Target, a DUF4268 domain-containing protein from Acinetobacter (possibly a single domain of it): MDMLSQFTQWVNKQSAIAKQQGFMIEINIHESYFTQIFLDNDEFIAEITFWKNYNLFHVEILSTCSEEHLYINSGEYDPNIKFSDFFSDFLERLQLKNEYDFN

Starting binder, a nanobody (VHH): EVQLVESGGGLVQPGGSLRLSCTTSTSLSSLLYIGWYRQAPGKQRELVASIFEGDELEYADSMKGRFTISRDNARNTVFLEMNNLTTEDTAVYYCNAILISASGLLLSYWGQGTQVTVSS

The predicted pose of the binder on its target:
């Protein structure tokens, strides 16, 4: 399973958690190009985009009220790190539990 | 940095048509992706239509031939033609562009949005 497909599986699991915490979720899956998730609520407008070529990612969080950028990061995904750990700063800033917190 | 400016929104009656424009500050050929999204109050952003590099087009299933995405490379502009509009098409419409920077970073840019209101 390629890294984009693994990211998409992780995003599907993470989206279920986010919905339980009140986020509105949209996931765009383009199997040859990228997977994108949008996570929005009354406080945050957030995005992760993961591009298949070179395993590139882009994350950002805006304030819903001011549209000020609260967090922006881009780079290459390190496949030696689990997605939940790699994107932990993003999840913490959204006050989201990750898949490890479901016990 | 890429700037995106949407225009062409407005008030239209049900059954009417509008053409939205998204003008980019960079060549369209430098983009990996440009897409139209919309967001109605209290709803999630949803994809409407998109163009990938190499001119592959994609439409959300719910748009079923009513909407057409196209581009004019000479003007750095992507269009969304919307036909047979209903009140359910009322939303702010945004364009999104994705590219790889000269330093190898994946970047995602958004425009400010243009309001489309369908009402009698």
């Amino acid at each position: 399973m390629d890294m984009l497909s693994q990211f998409t599986q992780w995003v599907n699991k993470q989206s279920a958690i986010a919905k339980q915490q009140g986020f509105m979720i949209e996931i765009n899956i383009h199997e040859s190009y990228f997977t994108q998730i949008f996570l929005d609520n009354d406080e945050f407008i957030a995005e992760i985009t993961f591009w298949k070529n070179y395993n590139l990612f882009h994350v950002e969080i805006l304030s819903t009220c001011s549209e000020e950028h609260l967090y922006i990061n881009s780079g290459e995904y390190d496949p030696n790190i689990k997605f939940s750990d790699f994107f932990s700063d993003f999840l913490e800033r959204l006050q989201l539990k990750n898949e490890y917190d479901f016990n | 940095e890429v700037q995106l400016v949407e225009s062409g929104g407005g008030l239209v009656q049900p059954g009417g048509s509008l053409r939205l424009s998204c003008t980019t500050s960079t060549s369209l050929s430098s983009l990996l992706y440009i897409g139209w999204y919309r967001q109605a109050p209290g709803k999630q952003r949803e994809l409407v239509a998109s163009i990938f590099e190499g001119d592959e087009l994609e439409y959300a299933d719910s748009m079923k031939g009513r909407f057409t995405i196209s581009r004019d490379n000479a003007r750095n502009t992507v269009f969304l033609e919307m036909n047979n509009l209903t009140t359910e098409d009322t939303a702010v419409y945004y364009c999104n562009a994705i590219l790889i920077s000269a330093s190898g970073l994946l970047l995602s840019y958004w425009g400010q949005g243009t309001q489309v209101t369908v009402s009698s």

The site lay across the target's β-strands. Binder CDR1 and CDR2 met an aromatic patch formed by target H30, Y33, F34 and W51, CDR3 reached over target E47, T49, L56, H58 and S74, and the framework covered the area around target Q36, F38 and D40. Numbering is sequential along each chain, with no antibody scheme, and all mutations were in the binder. Every structure and outcome here is a computed prediction, and none was measured in an assay.

## Round 1: L32F and I100V

In the starting design, the first parent, CDR1 residue L32 rested on target W51 and CDR3 residue I100 on target L56. Mutating both was predicted to be severely damaging, and the pair was dropped. No reliable binding arrangement emerged, so contacts could not show whether the larger ring, the shorter valine or both were responsible.

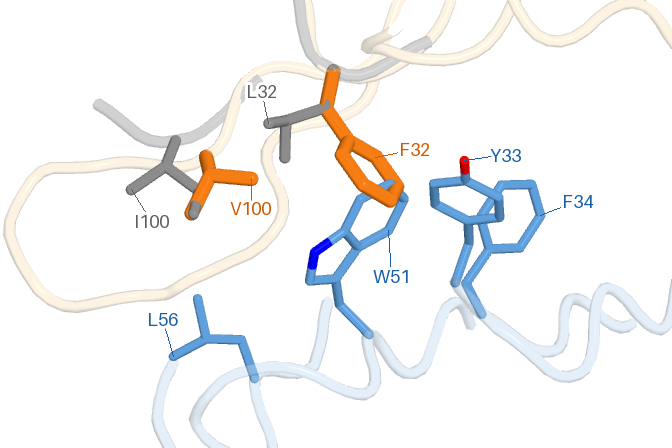
L32F and I100V overlaid on the parent near target W51 and L56, with old side chains gray, new ones orange and target residues blue. These views use one predicted model apiece and draw its polar contacts as dashes; the text goes by what most predictions agree on, which may be fewer bonds.

## Round 2: G54D

G54, in CDR2, had no consistent contact with the target. Aspartate there was predicted to stabilize the complex greatly, and this variant became the parent. D54 lay against target Y33 and hydrogen-bonded to it, while binder E56 gave up its own bond to that tyrosine. Binder E58 also settled against target H30. The new carboxylate probably offered the tyrosine a better-placed partner.

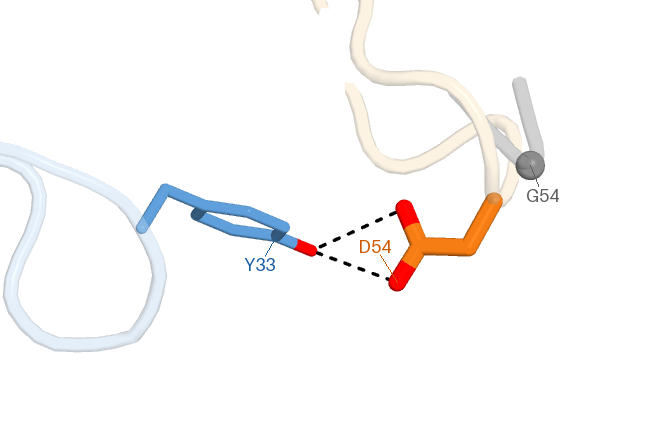
G54D beside target Y33.

## Round 3: L105D

CDR3 residue L105, which leaned on target S74, was changed to aspartate. The predicted effect was strongly negative, so leucine stayed. D105 only grazed target S74 and G75, and neighboring binder L106 lost its backbone hydrogen bond to S74. In this parent, the charge apparently found no partner to make up for the lost packing.

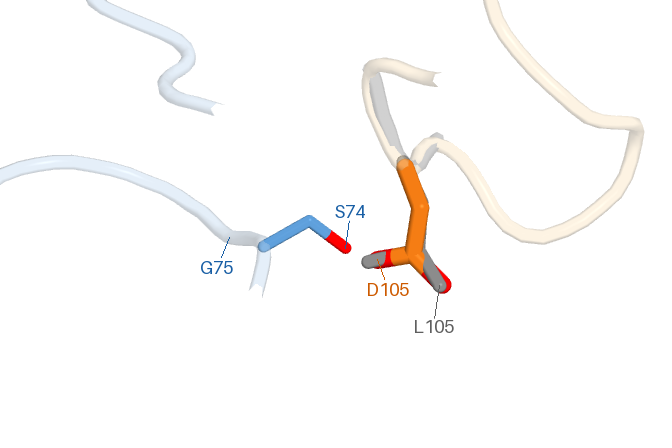
L105D with target S74 and G75.

## Round 4: L105I

The same leucine against target S74 was next replaced by its isomer, isoleucine. This was predicted to destabilize the complex markedly and was discarded. I105 hardly reached S74. Hydrophobicity alone seemed insufficient, perhaps because branching close to the backbone fitted this stretch of loop poorly.

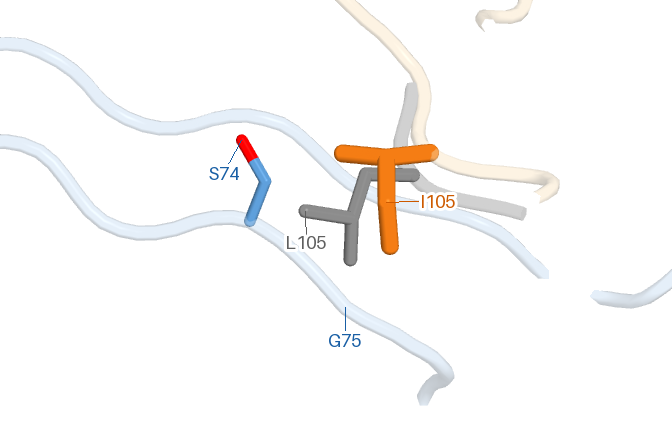
L105I with target S74 and G75.

## Round 5: I98K

I98, in CDR3, sat against target F34 and W51. Lysine was predicted to be advantageous and joined D54 in the parent. K98 formed a salt bridge with target E47 while lying along T49 and W51. Binder Q44 and R45 gained hydrogen bonds to the target backbone, although binder N96 and S108 lost theirs to target Q36 and E47. Lysine plausibly suited this spot because its hydrocarbon stem could cover an aromatic surface while its tip reached an acid.

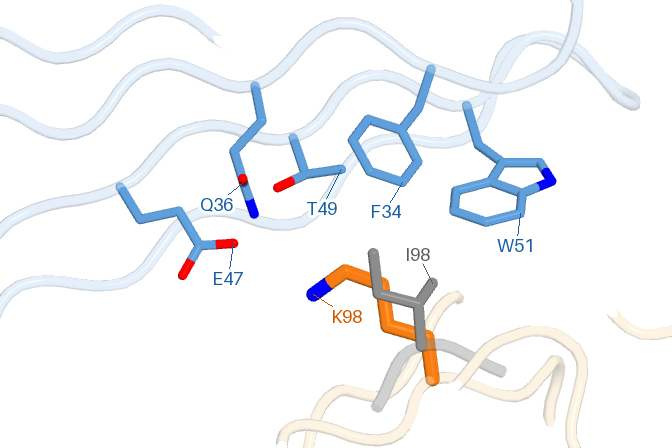
I98K among target F34, Q36, E47, T49 and W51.

## Round 6: F52V

The ring of F52, in CDR2, touched target H30, Y33, F34 and W51. Valine was predicted to be damaging and was not kept. V52 held on to target Y33 and W51 but missed H30 and F34, and binder D54 lost its hydrogen bond. New bonds from binder E53 to target W51 and N53 apparently could not offset the thinner coverage of the aromatic patch.

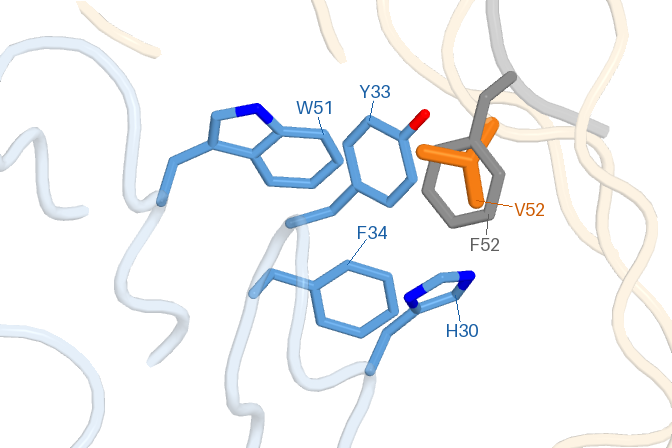
F52V facing target H30, Y33, F34 and W51.

## Round 7: Y33L and F52Y

The binder's own Y33, in CDR1, contacted target F34 and W51, within the patch that binder F52 also covered. The double mutation had a large negative predicted effect, leaving the parent unchanged. The variant could not be placed on the target with confidence. Removing one ring or adding a hydroxyl to the other might have upset the cluster, but neither was tried alone.

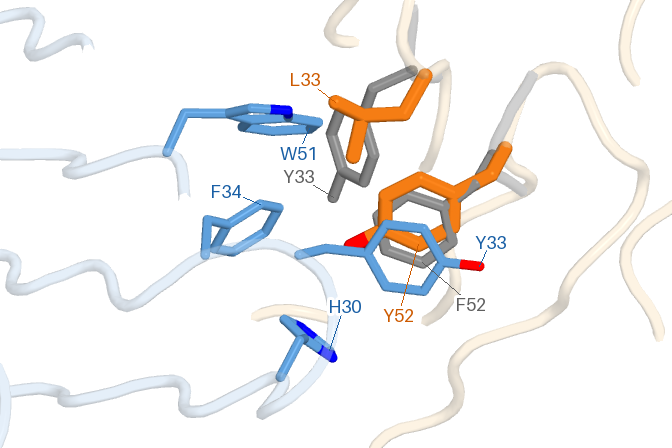
Y33L and F52Y overlaid on the parent near target H30, Y33, F34 and W51.

## Round 8: K98L and I100F

Binder K98 paired with target E47 and touched T49 and W51, while binder I100 met target L56. Leucine and phenylalanine at these positions were predicted to destabilize the complex and were set aside. L98 contacted target F34, T49 and W51, and F100 spanned W51 and L56, but the salt bridge was gone. That agreed with round 5 in suggesting the charge was useful, although F100 may have carried its own cost.

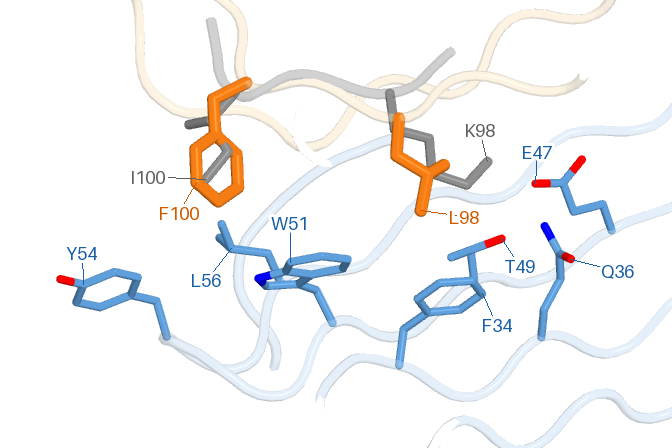
K98L and I100F with target F34, E47, T49, W51 and L56.

## Round 9: L32G

Glycine removed the side chain that binder L32 had laid against target W51. The mutation was predicted to be tolerated, with no clear gain, so the parent kept leucine. G32 scarcely met W51 and binder F52 lost touch with it, while binder K98 picked up target F34 and binder L106 picked up T49. The leucine contact seemed dispensable, possibly because other residues adjusted.

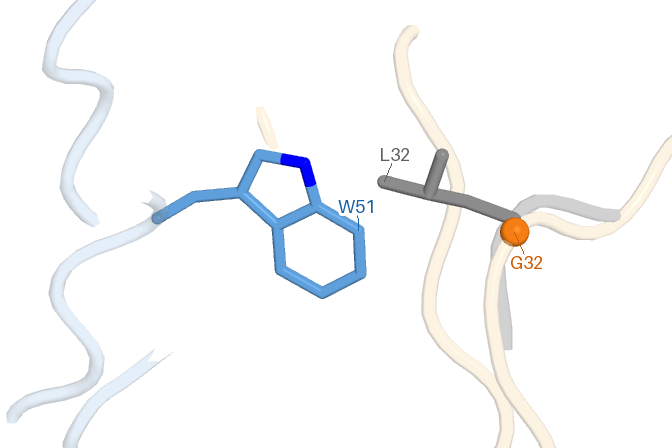
L32G next to target W51.

## Round 10: L106Y

CDR3 residue L106 nestled among target W51, L56, F57 and H58, with backbone hydrogen bonds to H58 and S74. Tyrosine was predicted to be highly damaging and was rejected. Y106 lay among the same side chains but lacked the backbone bonds, and binder R45 lost its salt bridge to target D40. The bulkier ring probably propped the loop away from the strands.

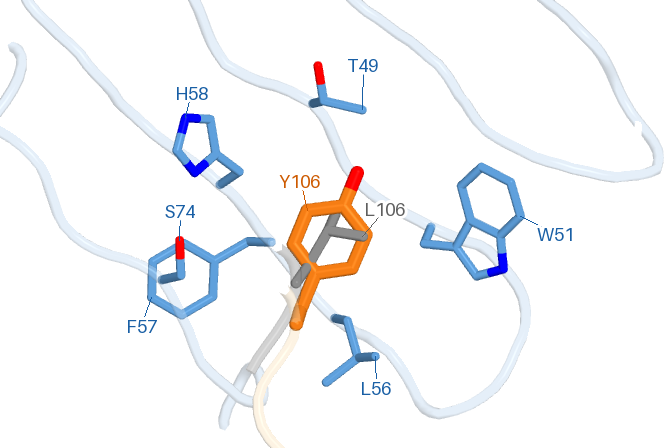
L106Y among target W51, L56, F57, H58 and S74.

## Round 11: L32I and D54V

Binder L32 touched target W51, and binder D54 hydrogen-bonded to target Y33. Together, isoleucine and valine were predicted to destabilize the complex substantially, and neither was carried forward. I32 still reached W51, whereas V54 made no lasting contact. Given round 2, losing the aspartate was the likelier cause, though this pair did not isolate it.

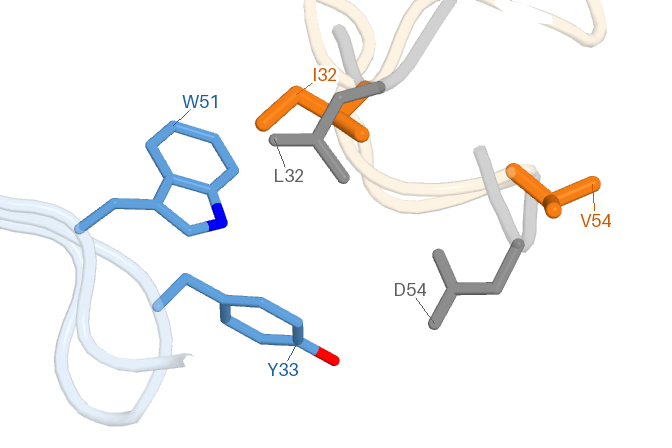
L32I and D54V with target Y33 and W51.

## Round 12: Y33R and I100R

Arginines replaced binder Y33, which lay on target F34 and W51, and binder I100, which lay on target L56. The predicted effect was sharply negative, and the parent stood. The nanobody adopted a different pose, with R100 forming a salt bridge to target E67 and R33 only brushing target L62, E67 and H69. The added charges presumably suited the original hydrophobic surfaces poorly.

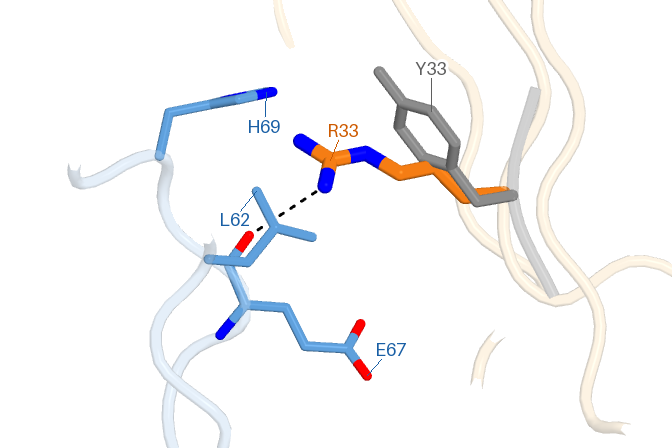
Y33R near target L62, E67 and H69, with parent and variant superimposed.

## Round 13: G104N and L105D

In CDR3, G104 made only glancing contact with target L56, and L105 rested on target S74. Changing them to asparagine and aspartate was predicted to be advantageous, and both entered the parent. N104 lay against target E76 and hydrogen-bonded to it. D105 bonded to target S74, while binder L106 lost its backbone bond to that serine.

L105D alone had been strongly disfavored in round 3, so N104 may have held the loop where the aspartate could be useful. However, G104N was never tried alone, and the parent had also acquired K98 in between.

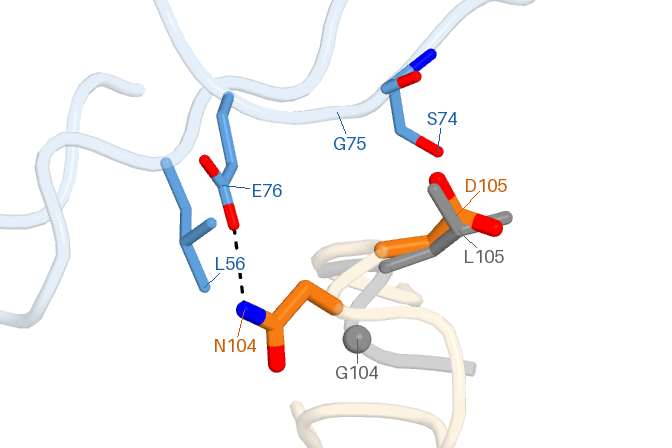
G104N and L105D with target L56, S74, G75 and E76.

## Round 14: L107H

CDR3 residue L107 only skimmed target S74. Histidine was predicted to destabilize the complex, so leucine was retained. H107 found no steady partner, and the bond from binder D105 to target S74 disappeared. The leucine may have mattered indirectly, by shaping the loop.

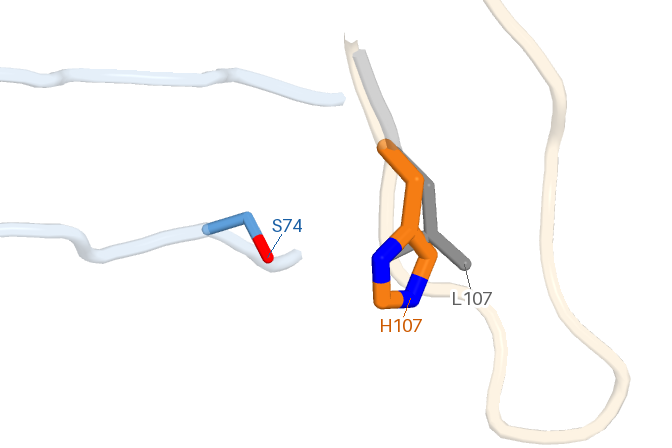
L107H near target S74.

## Round 15: Y33P

Proline replaced the binder tyrosine that sat against target F34 and W51. This was predicted to be very damaging and was abandoned. The model gave no dependable complex to inspect. Proline removes both the aromatic ring and the backbone NH, so lost packing or a distorted CDR1 could have been responsible.

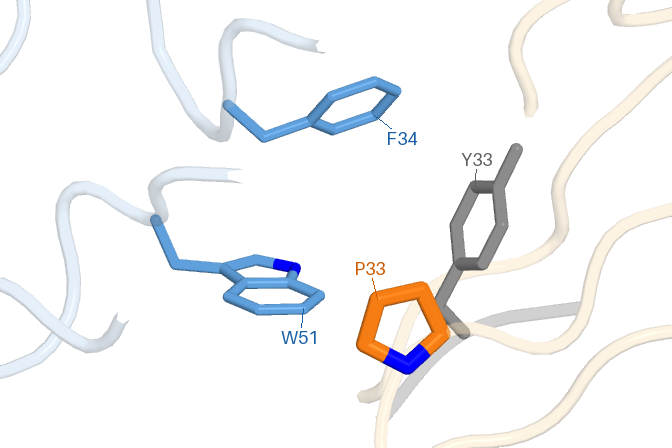
Binder Y33P with target F34 and W51.

## Round 16: L106S and L107N

Binder L106 occupied the surface formed by target W51, L56, F57 and H58, while L107 lightly touched target S74. Making both polar had a strongly negative predicted effect, and both leucines stayed. No trustworthy pose was obtained. Loss of the hydrophobic anchor at 106 was a plausible cause, but round 14 suggested that 107 could have contributed too.

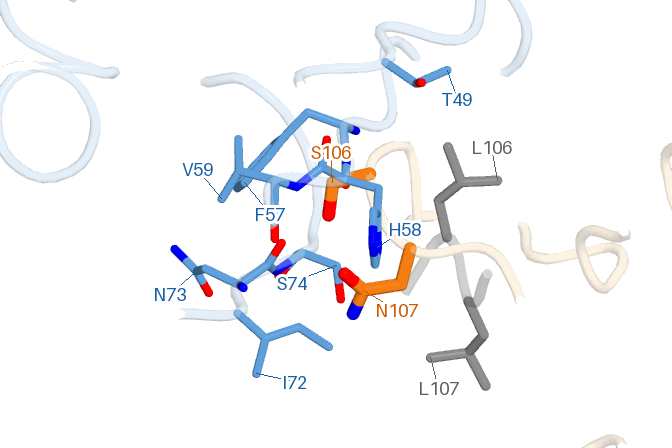
L106S and L107N overlaid on the parent near target T49, F57, H58 and S74.

## Round 17: L32I and Y33F

In CDR1, L32 contacted target W51, and Y33 contacted target F34 and W51. Isoleucine and phenylalanine were predicted to be tolerated, performing about as well as the parent without replacing it. Both preserved those contacts. The ring at binder position 33 therefore seemed to matter more than its hydroxyl.

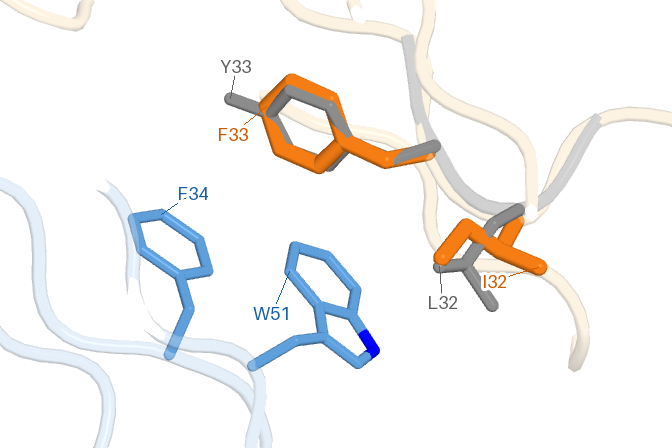
L32I and Y33F against target F34 and W51.

## The resulting design and the target's preferences

The best design carried G54D, I98K, G104N and L105D. It was predicted to bind far better than the starting nanobody, with a confidently modelled interface.

Final sequence: EVQLVESGGGLVQPGGSLRLSCTTSTSLSSLLYIGWYRQAPGKQRELVASIFEDDELEYADSMKGRFTISRDNARNTVFLEMNNLTTEDTAVYYCNAKLISASNDLLSYWGQGTQVTVSS

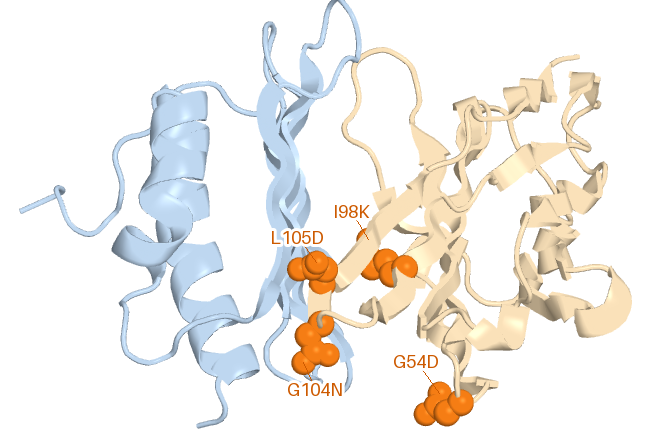
The whole final complex, with the target pale blue, the binder pale orange and side chains that differ from the start as orange spheres.

The predictions favored a hydrophobic center with well-placed polar partners around it. At the center, that meant aromatic rings at binder positions 33 and 52 over target F34 and W51, and leucine at 106 with its backbone bonded to target H58. Around it, they favored binder D54 for target Y33, K98 for target E47, and N104 together with D105 for target E76 and S74. Framework residues Y37, Q44, R45 and W110 covered target F38 and its surroundings, but were never varied.

Binder position 32 was permissive, while I100 was changed only in pairs, leaving its own preference unresolved. The predictions argued against removing the rings at 33 or 52, enlarging L106 to tyrosine, making L106 or L107 polar, and replacing L105 with aspartate or isoleucine on its own.